# Designing a minibinder against Amphibalanus amphitrite nitrite reductase MB

Target, nitrite reductase MB: MESSEVALVQGVWQQVKPKKVHHGVEVLVKLFDKYPETKDRFPRLDVSSPEAMRGNVRMQAHAGRVVSQLGALIEDLDNMSLVNETIYLLGENHNNRKVQAKDFEKFNTVFIEYLKETLGGAFAADAEAALSKFMGIFASKMAENLDQ

Starting binder, 89 residues: PSIETMRAMIKANQKEAAALEPIVKALEAQAVAQHAKDKEAKLDVPSEALHSLYDQVYDVNAHITYLENSTEMLEEEIKKEKKRQARNQ

Predicted structure:
Amino acid sequence: MESSEVALVQGVWQQVKPKKVHHGVEVLVKLFDKYPETKDRFPRLDVSSPEAMRGNVRMQAHAGRVVSQLGALIEDLDNMSLVNETIYLLGENHNNRKVQAKDFEKFNTVFIEYLKETLGGAFAADAEAALSKFMGIFASKMAENLDQ
Amino acid sequence: PSIETMRAMIKANQKEAAALEPIVKALEAQAVAQHAKDKEAKLDVPSEALHSLYDQVYDVNAHITYLENSTEMLEEEIKKEKKRQARNQ
Repeated sequence: MESSEVALVQGVWQQVKPKKVHHGVEVLVKLFDKYPETKDRFPRLDVSSPEAMRGNVRMQAHAGRVVSQLGALIEDLDNMSLVNETIYLLGENHNNRKVQAKDFEKFNTVFIEYLKETLGGAFAADAEAALSKFMGIFASKMAENLDQ
Repeated sequence: PSIETMRAMIKANQKEAAALEPIVKALEAQAVAQHAKDKEAKLDVPSEALHSLYDQVYDVNAHITYLENSTEMLEEEIKKEKKRQARNQ
């Protein structure tokens, strides 16, 4: 990724980071609304309604972990060798889980849509394009590891 | 592995998952208490203590999920092996 693209993605992360648990829960709420089939990936979470999801600690723990992992990758984007190795190790940790490669694509779509709605003008078209490029790299690398 | 071996692995998975359930519930209760403490202190974002509890809640729940998925896979393998053995008799 170009240095200007890295800076744009890191700028988005700085806006998300202070309330990462909240944003993570809202992204998952939006994911299950748009792609209800993804609920089956989370048998231990109460995903019965947005209110149930927002009101439980297990959902908050899960959502916080997801956004924190993305944030850690984003903070290291100026070192793509480290980023690629970290993504590879994350993919290995999912090999025995029922998560499919297209689930990451659905998550990516919803994450971008959420940020557009939530950040508005602070999430300009160039930042959106840069983040979409990173999220595509992430999904592609995860999918490669699942195919081994 | 034999059907007997796979059944033993299922029992071990179930025993471990059962032992982890009260642990995750205790961690979740601690996280609820810490969240209330953070709110009383008027923090806008989770404290480091709450984040640590969230990480522990996630890790234990993720391990239980792993054990449950492994059990489902073993149950399917047992069904396949029983069907194969029935056809060979």

The site is rich in positive charge. Target R58 and R65 lie on a helical stretch with V57, Q60, A61 and H62, and nearby loops supply R44 and K98. The binder meets this surface with two helices and their connecting loop.

All structures are modelled, and every effect on binding comes from computation rather than experiment. Each variant is built on and compared with the template, the best design so far. Residues belong to the binder unless marked as the target's.

## E to D at position 28, I to A at 64, E to R at 68

Computed binding goes down sharply, and the variant has no reliable pose. In the template, E28 on helix 1 forms a salt bridge with target R58, while I64 and E68 on helix 2 engage target R44. Shorter side chains may fall out of reach, and R68 probably brings like charges together.

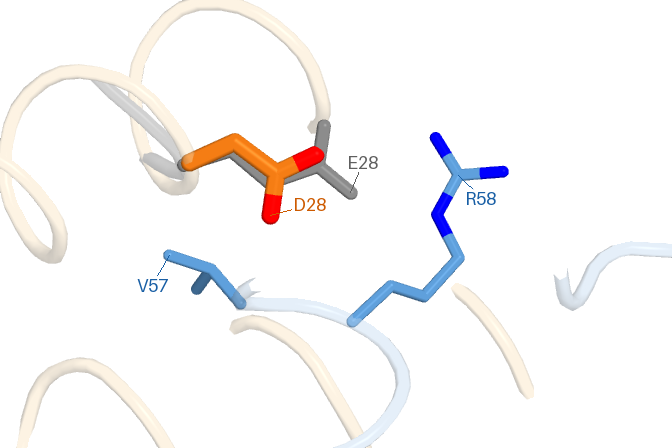
E to D at position 28, overlaid on the template's pose near target V57 and R58, with the old side chain gray, the new orange and target residues blue. These views use one predicted model apiece and draw its polar contacts as dashes; the text goes by what most predictions agree on, which may be fewer bonds.

## D to G at position 59, N to Q at 61

This pair ranks far lower, with no dependable binding geometry. Glycine removes D59's salt bridge to target R65 and tends to destabilize helices. N61 hydrogen-bonds to target R44 and R58, an arrangement the longer glutamine may not fit.

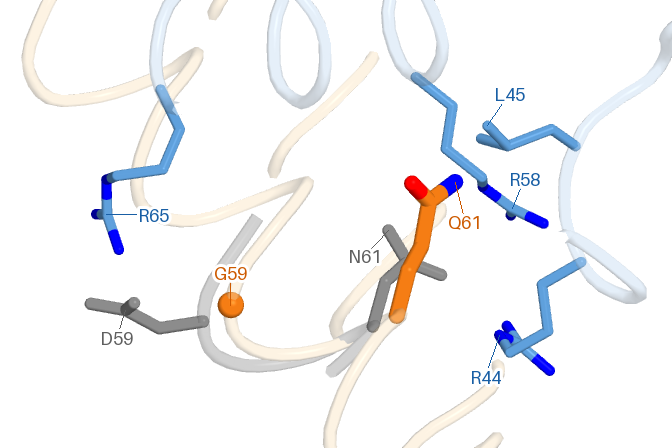
N to Q at position 61 and D to G at 59, overlaid on the template's pose near target R44, R58 and R65.

## D to S at position 55, N to I at 61

The variant underperforms in silico. S55 offers target R65 a hydrogen bond in place of a salt bridge. I61 still rests against target R58, but its nonpolar side chain loses both of asparagine's hydrogen bonds. Weaker polar pairing with the arginines is a plausible cause.

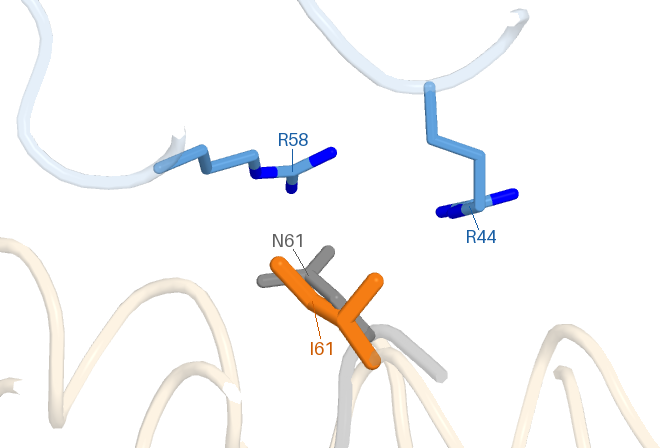
N to I at position 61, with target R44 and R58.

## Y to L at position 54, D to N at 59

These replacements are predicted to improve binding, and the variant becomes the template. L54, on helix 2, keeps tyrosine's packing against target V57, Q60 and A61, but gives up contact with target V21 and a hydrogen bond to target Q60. N59 trades the salt bridge with target R65 for a hydrogen bond. E28 gains packing against target V57, so the smaller leucine may let the helices settle more snugly.

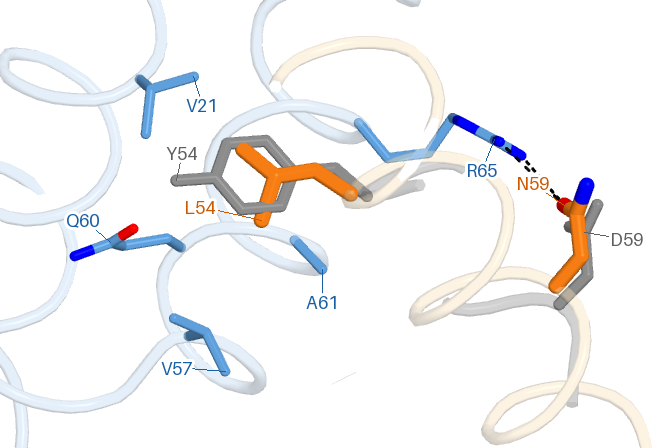
Y to L at position 54 and D to N at 59, with target V21, V57, Q60, A61 and R65.

## L to F at position 54, N to Q at 59

Computed binding drops steeply. F54 reaches target V21 again, but V32 loses contact with target V57, perhaps displaced by the ring. Q59 only grazes target R65, with the hydrogen bond gone.

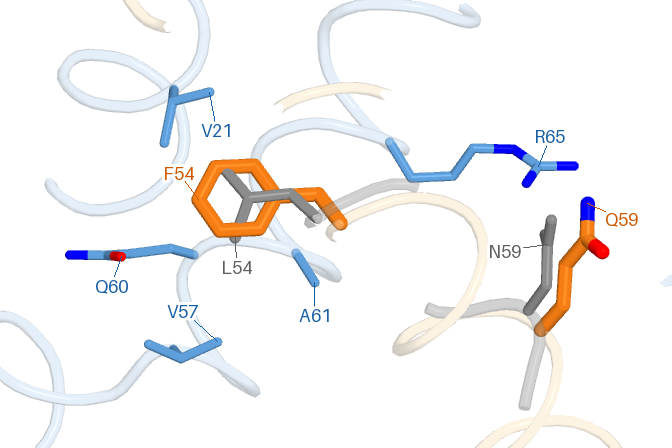
L to F at position 54 and N to Q at 59, with target V21, V57, Q60, A61 and R65.

## H to Y at position 35, I to Q at 64

The variant ranks lower. Both new side chains keep their packing and add a hydrogen bond, Y35 to target Q60 and Q64 to target R44. However, V32 and L54 separate from target V57, and L54 also leaves target Q60. The added bonds apparently do not repay the lost packing.

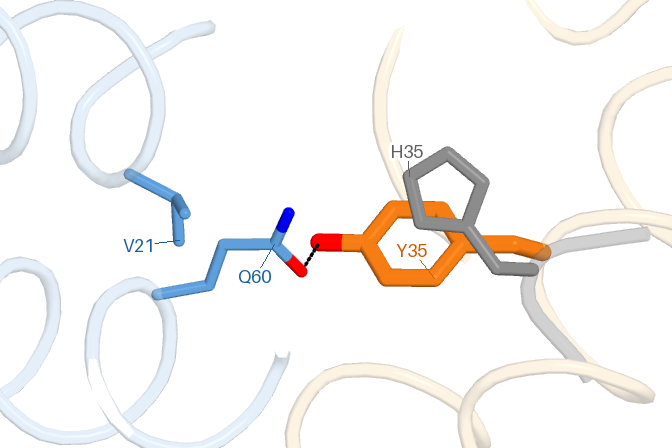
H to Y at position 35, with target V21 and Q60.

## L to A at position 54, E to Y at 72

This combination is predicted to be strongly deleterious, and its pose is uncertain. Alanine probably cannot fill leucine's place against target V57, Q60 and A61, while tyrosine lacks the charge for E72's salt bridge with target K98.

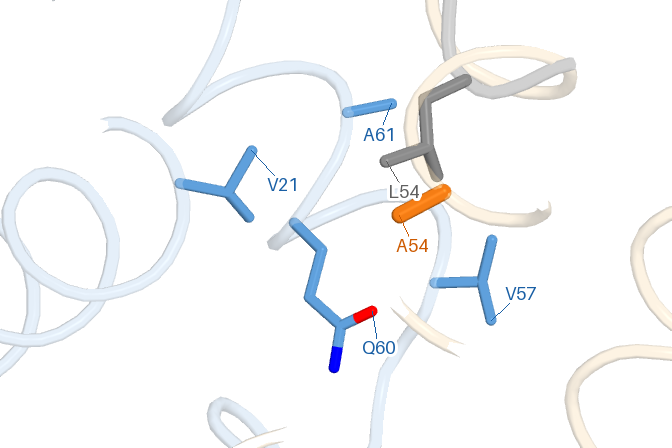
L to A at position 54, with target V21, V57, Q60 and A61.

## D to T at position 55, N to T at 61

The two threonines underperform badly in silico, leaving no trustworthy pose. T55 cannot form a salt bridge with target R65, and T61 may be too short to span target R44 and R58. Threonine's branched side chain also suits helices poorly.

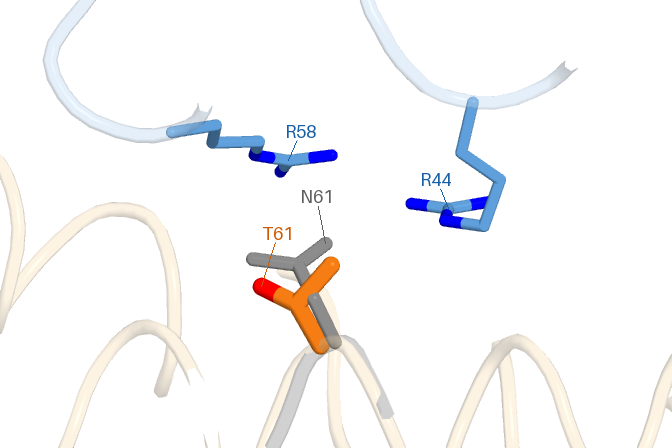
N to T at position 61, with target R44 and R58.

## D to N at position 55, I to L at 64

Computed binding goes down by a wide margin. L64 lies against target R44 as isoleucine does, whereas N55 loses the salt bridge and scarcely reaches target R65. The missing charge is the likelier cause, though neither replacement is tried alone.

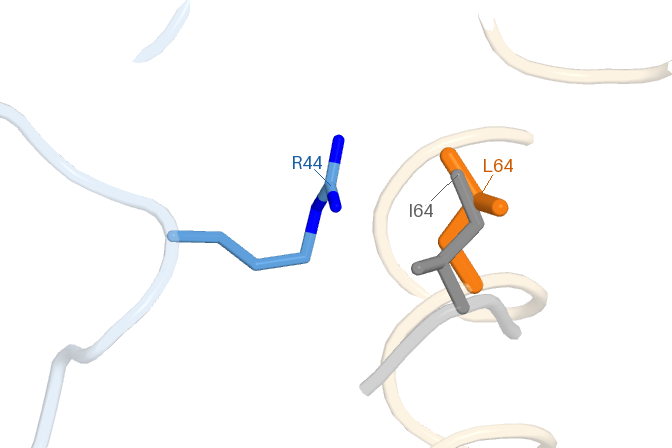
I to L at position 64, with target R44.

## N to Y at position 13, H to Q at 35, H to K at 63

The variant outperforms the template in silico and takes its place. Q35 hydrogen-bonds to target Q60, where histidine only packs. Positions 13 and 63 have no persistent target contact before or after. V45 loses target P18, but helix 2 gains a hold on target N95 through T65 packing and backbone hydrogen bonds involving A62 and Y66. These new contacts may explain the gain, which cannot be assigned to one replacement.

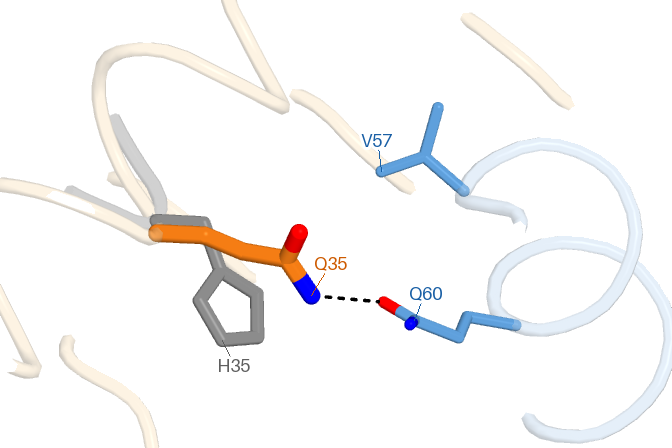
H to Q at position 35, with target V57 and Q60.

## V to L at position 24, H to Q at 51

This pair is predicted to be beneficial and is carried forward as the template. Old and new residues alike only brush the target, position 24 near target R44 and R58 and position 51 near target V21. Elsewhere, V57 gains packing on target R58 and S70 a hydrogen bond to target H94, while the hydrogen bonds from N59 to target R65 and N61 to target R58 disappear. The contacts give no clear explanation.

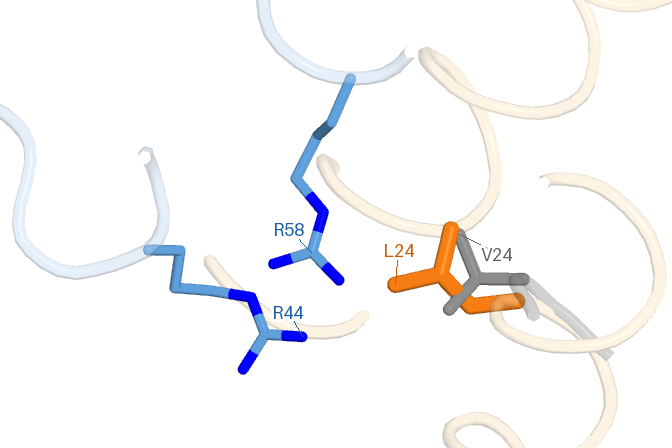
V to L at position 24, with target R44 and R58.

## L to F at position 24, I to V at 64, E to R at 68

The variant ranks much lower. V64 stays against target R44, but R68 turns a salt bridge with that arginine into a close pairing of positive charges, a likely penalty. F24 now packs against target R58 and may crowd out E28 and V57, which both lose their packing there.

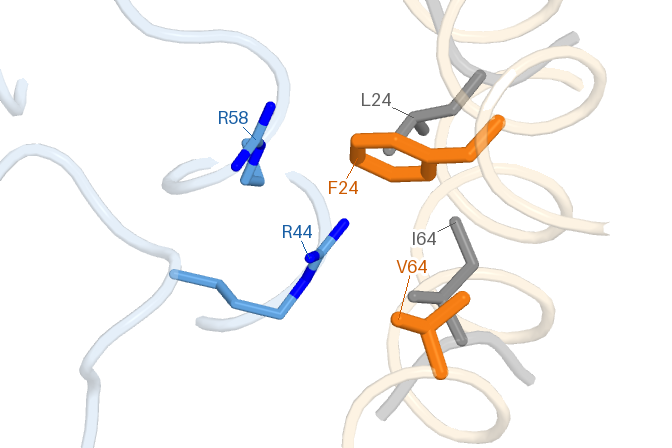
L to F at position 24 and I to V at 64, with target R44 and R58.

## E to I at position 28, Q to H at 35, L to I at 54

Together these are predicted to impair binding severely, and the binder cannot be placed reliably. I28 cannot make the salt bridge to target R58, H35 may forfeit the hydrogen bond to target Q60, and I54 reshapes the side chain facing target V57.

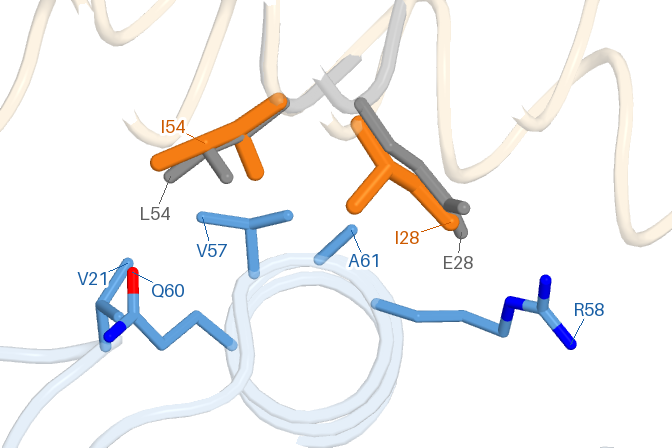
L to I at position 54 and E to I at 28, overlaid on the template's pose near target V57, R58, Q60 and A61.

## L to I at position 54, M to Q at 73

Computed binding falls heavily. I54 retains only target A61 of leucine's three partners, suggesting that shape matters as well as hydrophobicity. Q73 loses methionine's packing against target H94 and R97, and S70's hydrogen bond to target H94 also goes.

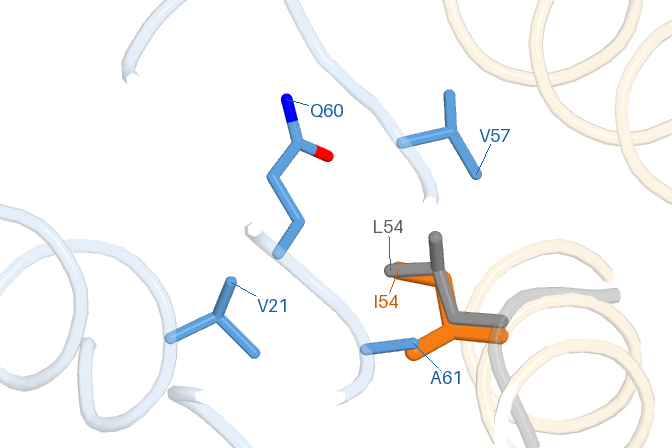
L to I at position 54, with target V21, V57, Q60 and A61.

## L to N at position 54, N to W at 59

This variant falls far below the template in silico. Polar N54 keeps target A61 but loses target V57 and Q60. W59 adds packing on target R65, yet A62 and T65 release target N95, possibly because the bulky ring shifts helix 2.

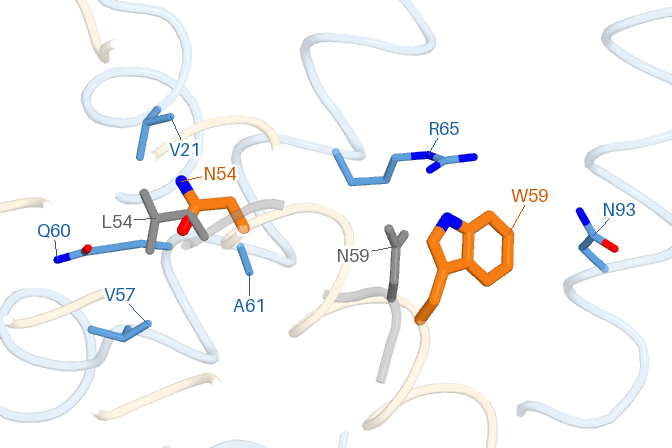
L to N at position 54 and N to W at 59, with target V57, Q60, A61 and R65.

## V to N at position 57, Y to H at 66

The replacements are predicted to be highly deleterious. N57 keeps target A61 but loses valine's packing against target R58. H66 holds neither of tyrosine's partners, target H94 and N95, and A62 and T65 also lose target N95. Helix 2 appears to come away from that loop.

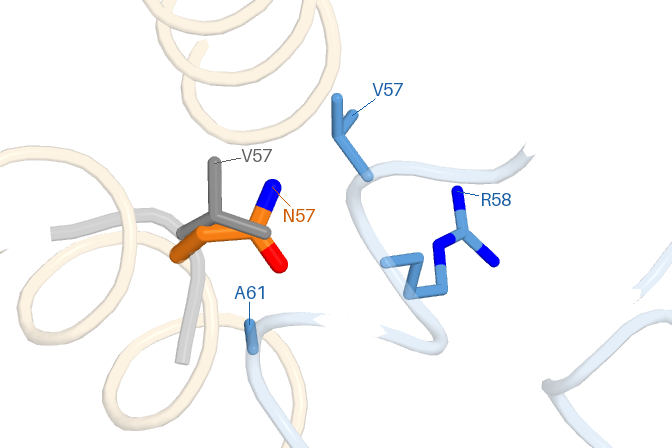
V to N at position 57, with target V57, R58 and A61.

## The resulting design

The best design carries Y13, L24, Q35, Q51, L54, N59 and K63. It ranks far higher than the starting binder, and its interface is predicted with confidence.

Final binder: PSIETMRAMIKAYQKEAAALEPILKALEAQAVAQQAKDKEAKLDVPSEALQSLLDQVYNVNAKITYLENSTEMLEEEIKKEKKRQARNQ

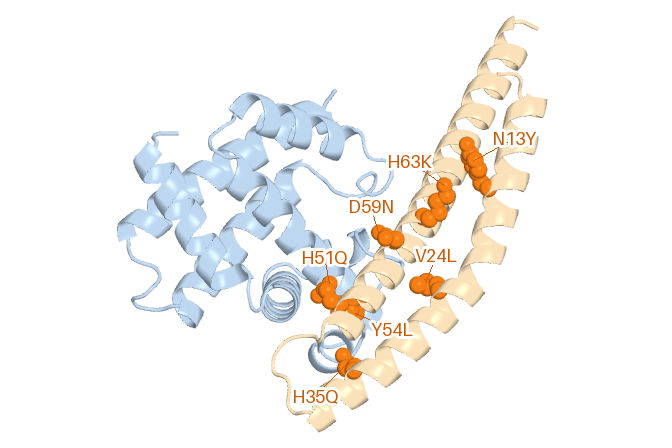
The final complex, with the target pale blue, the binder pale orange and side chains that differ from the start as orange spheres.

## What the target wants

Replacements always come in groups here, so preferences at single positions are inferences. Around target V57 and A61, the predictions favor close nonpolar packing from A31, V32, L54, V57 and Y58, with Q35 hydrogen-bonding to target Q60. Leucine is the preferred residue at 54.

The target's positive residues call for acidic partners: E21 and E68 for target R44, E28 for target R58, D44 for target K19, and E72 and E76 for target R97, with E72 also reaching target K98. Retaining D55 is favored too, whereas position 59 tolerates neutral asparagine. Beside target R44, the predictions prefer a small amide at 61 and isoleucine at 64. Along the target's H94 to R97 loop, they favor packing from T65, Y66 and M73 and hydrogen bonds from A62, Y66, N69 and S70.

The models argue against positive charge at 68, removing the acid at 28, 55 or 72, and adding rings or hydrogen bonds at the expense of existing packing.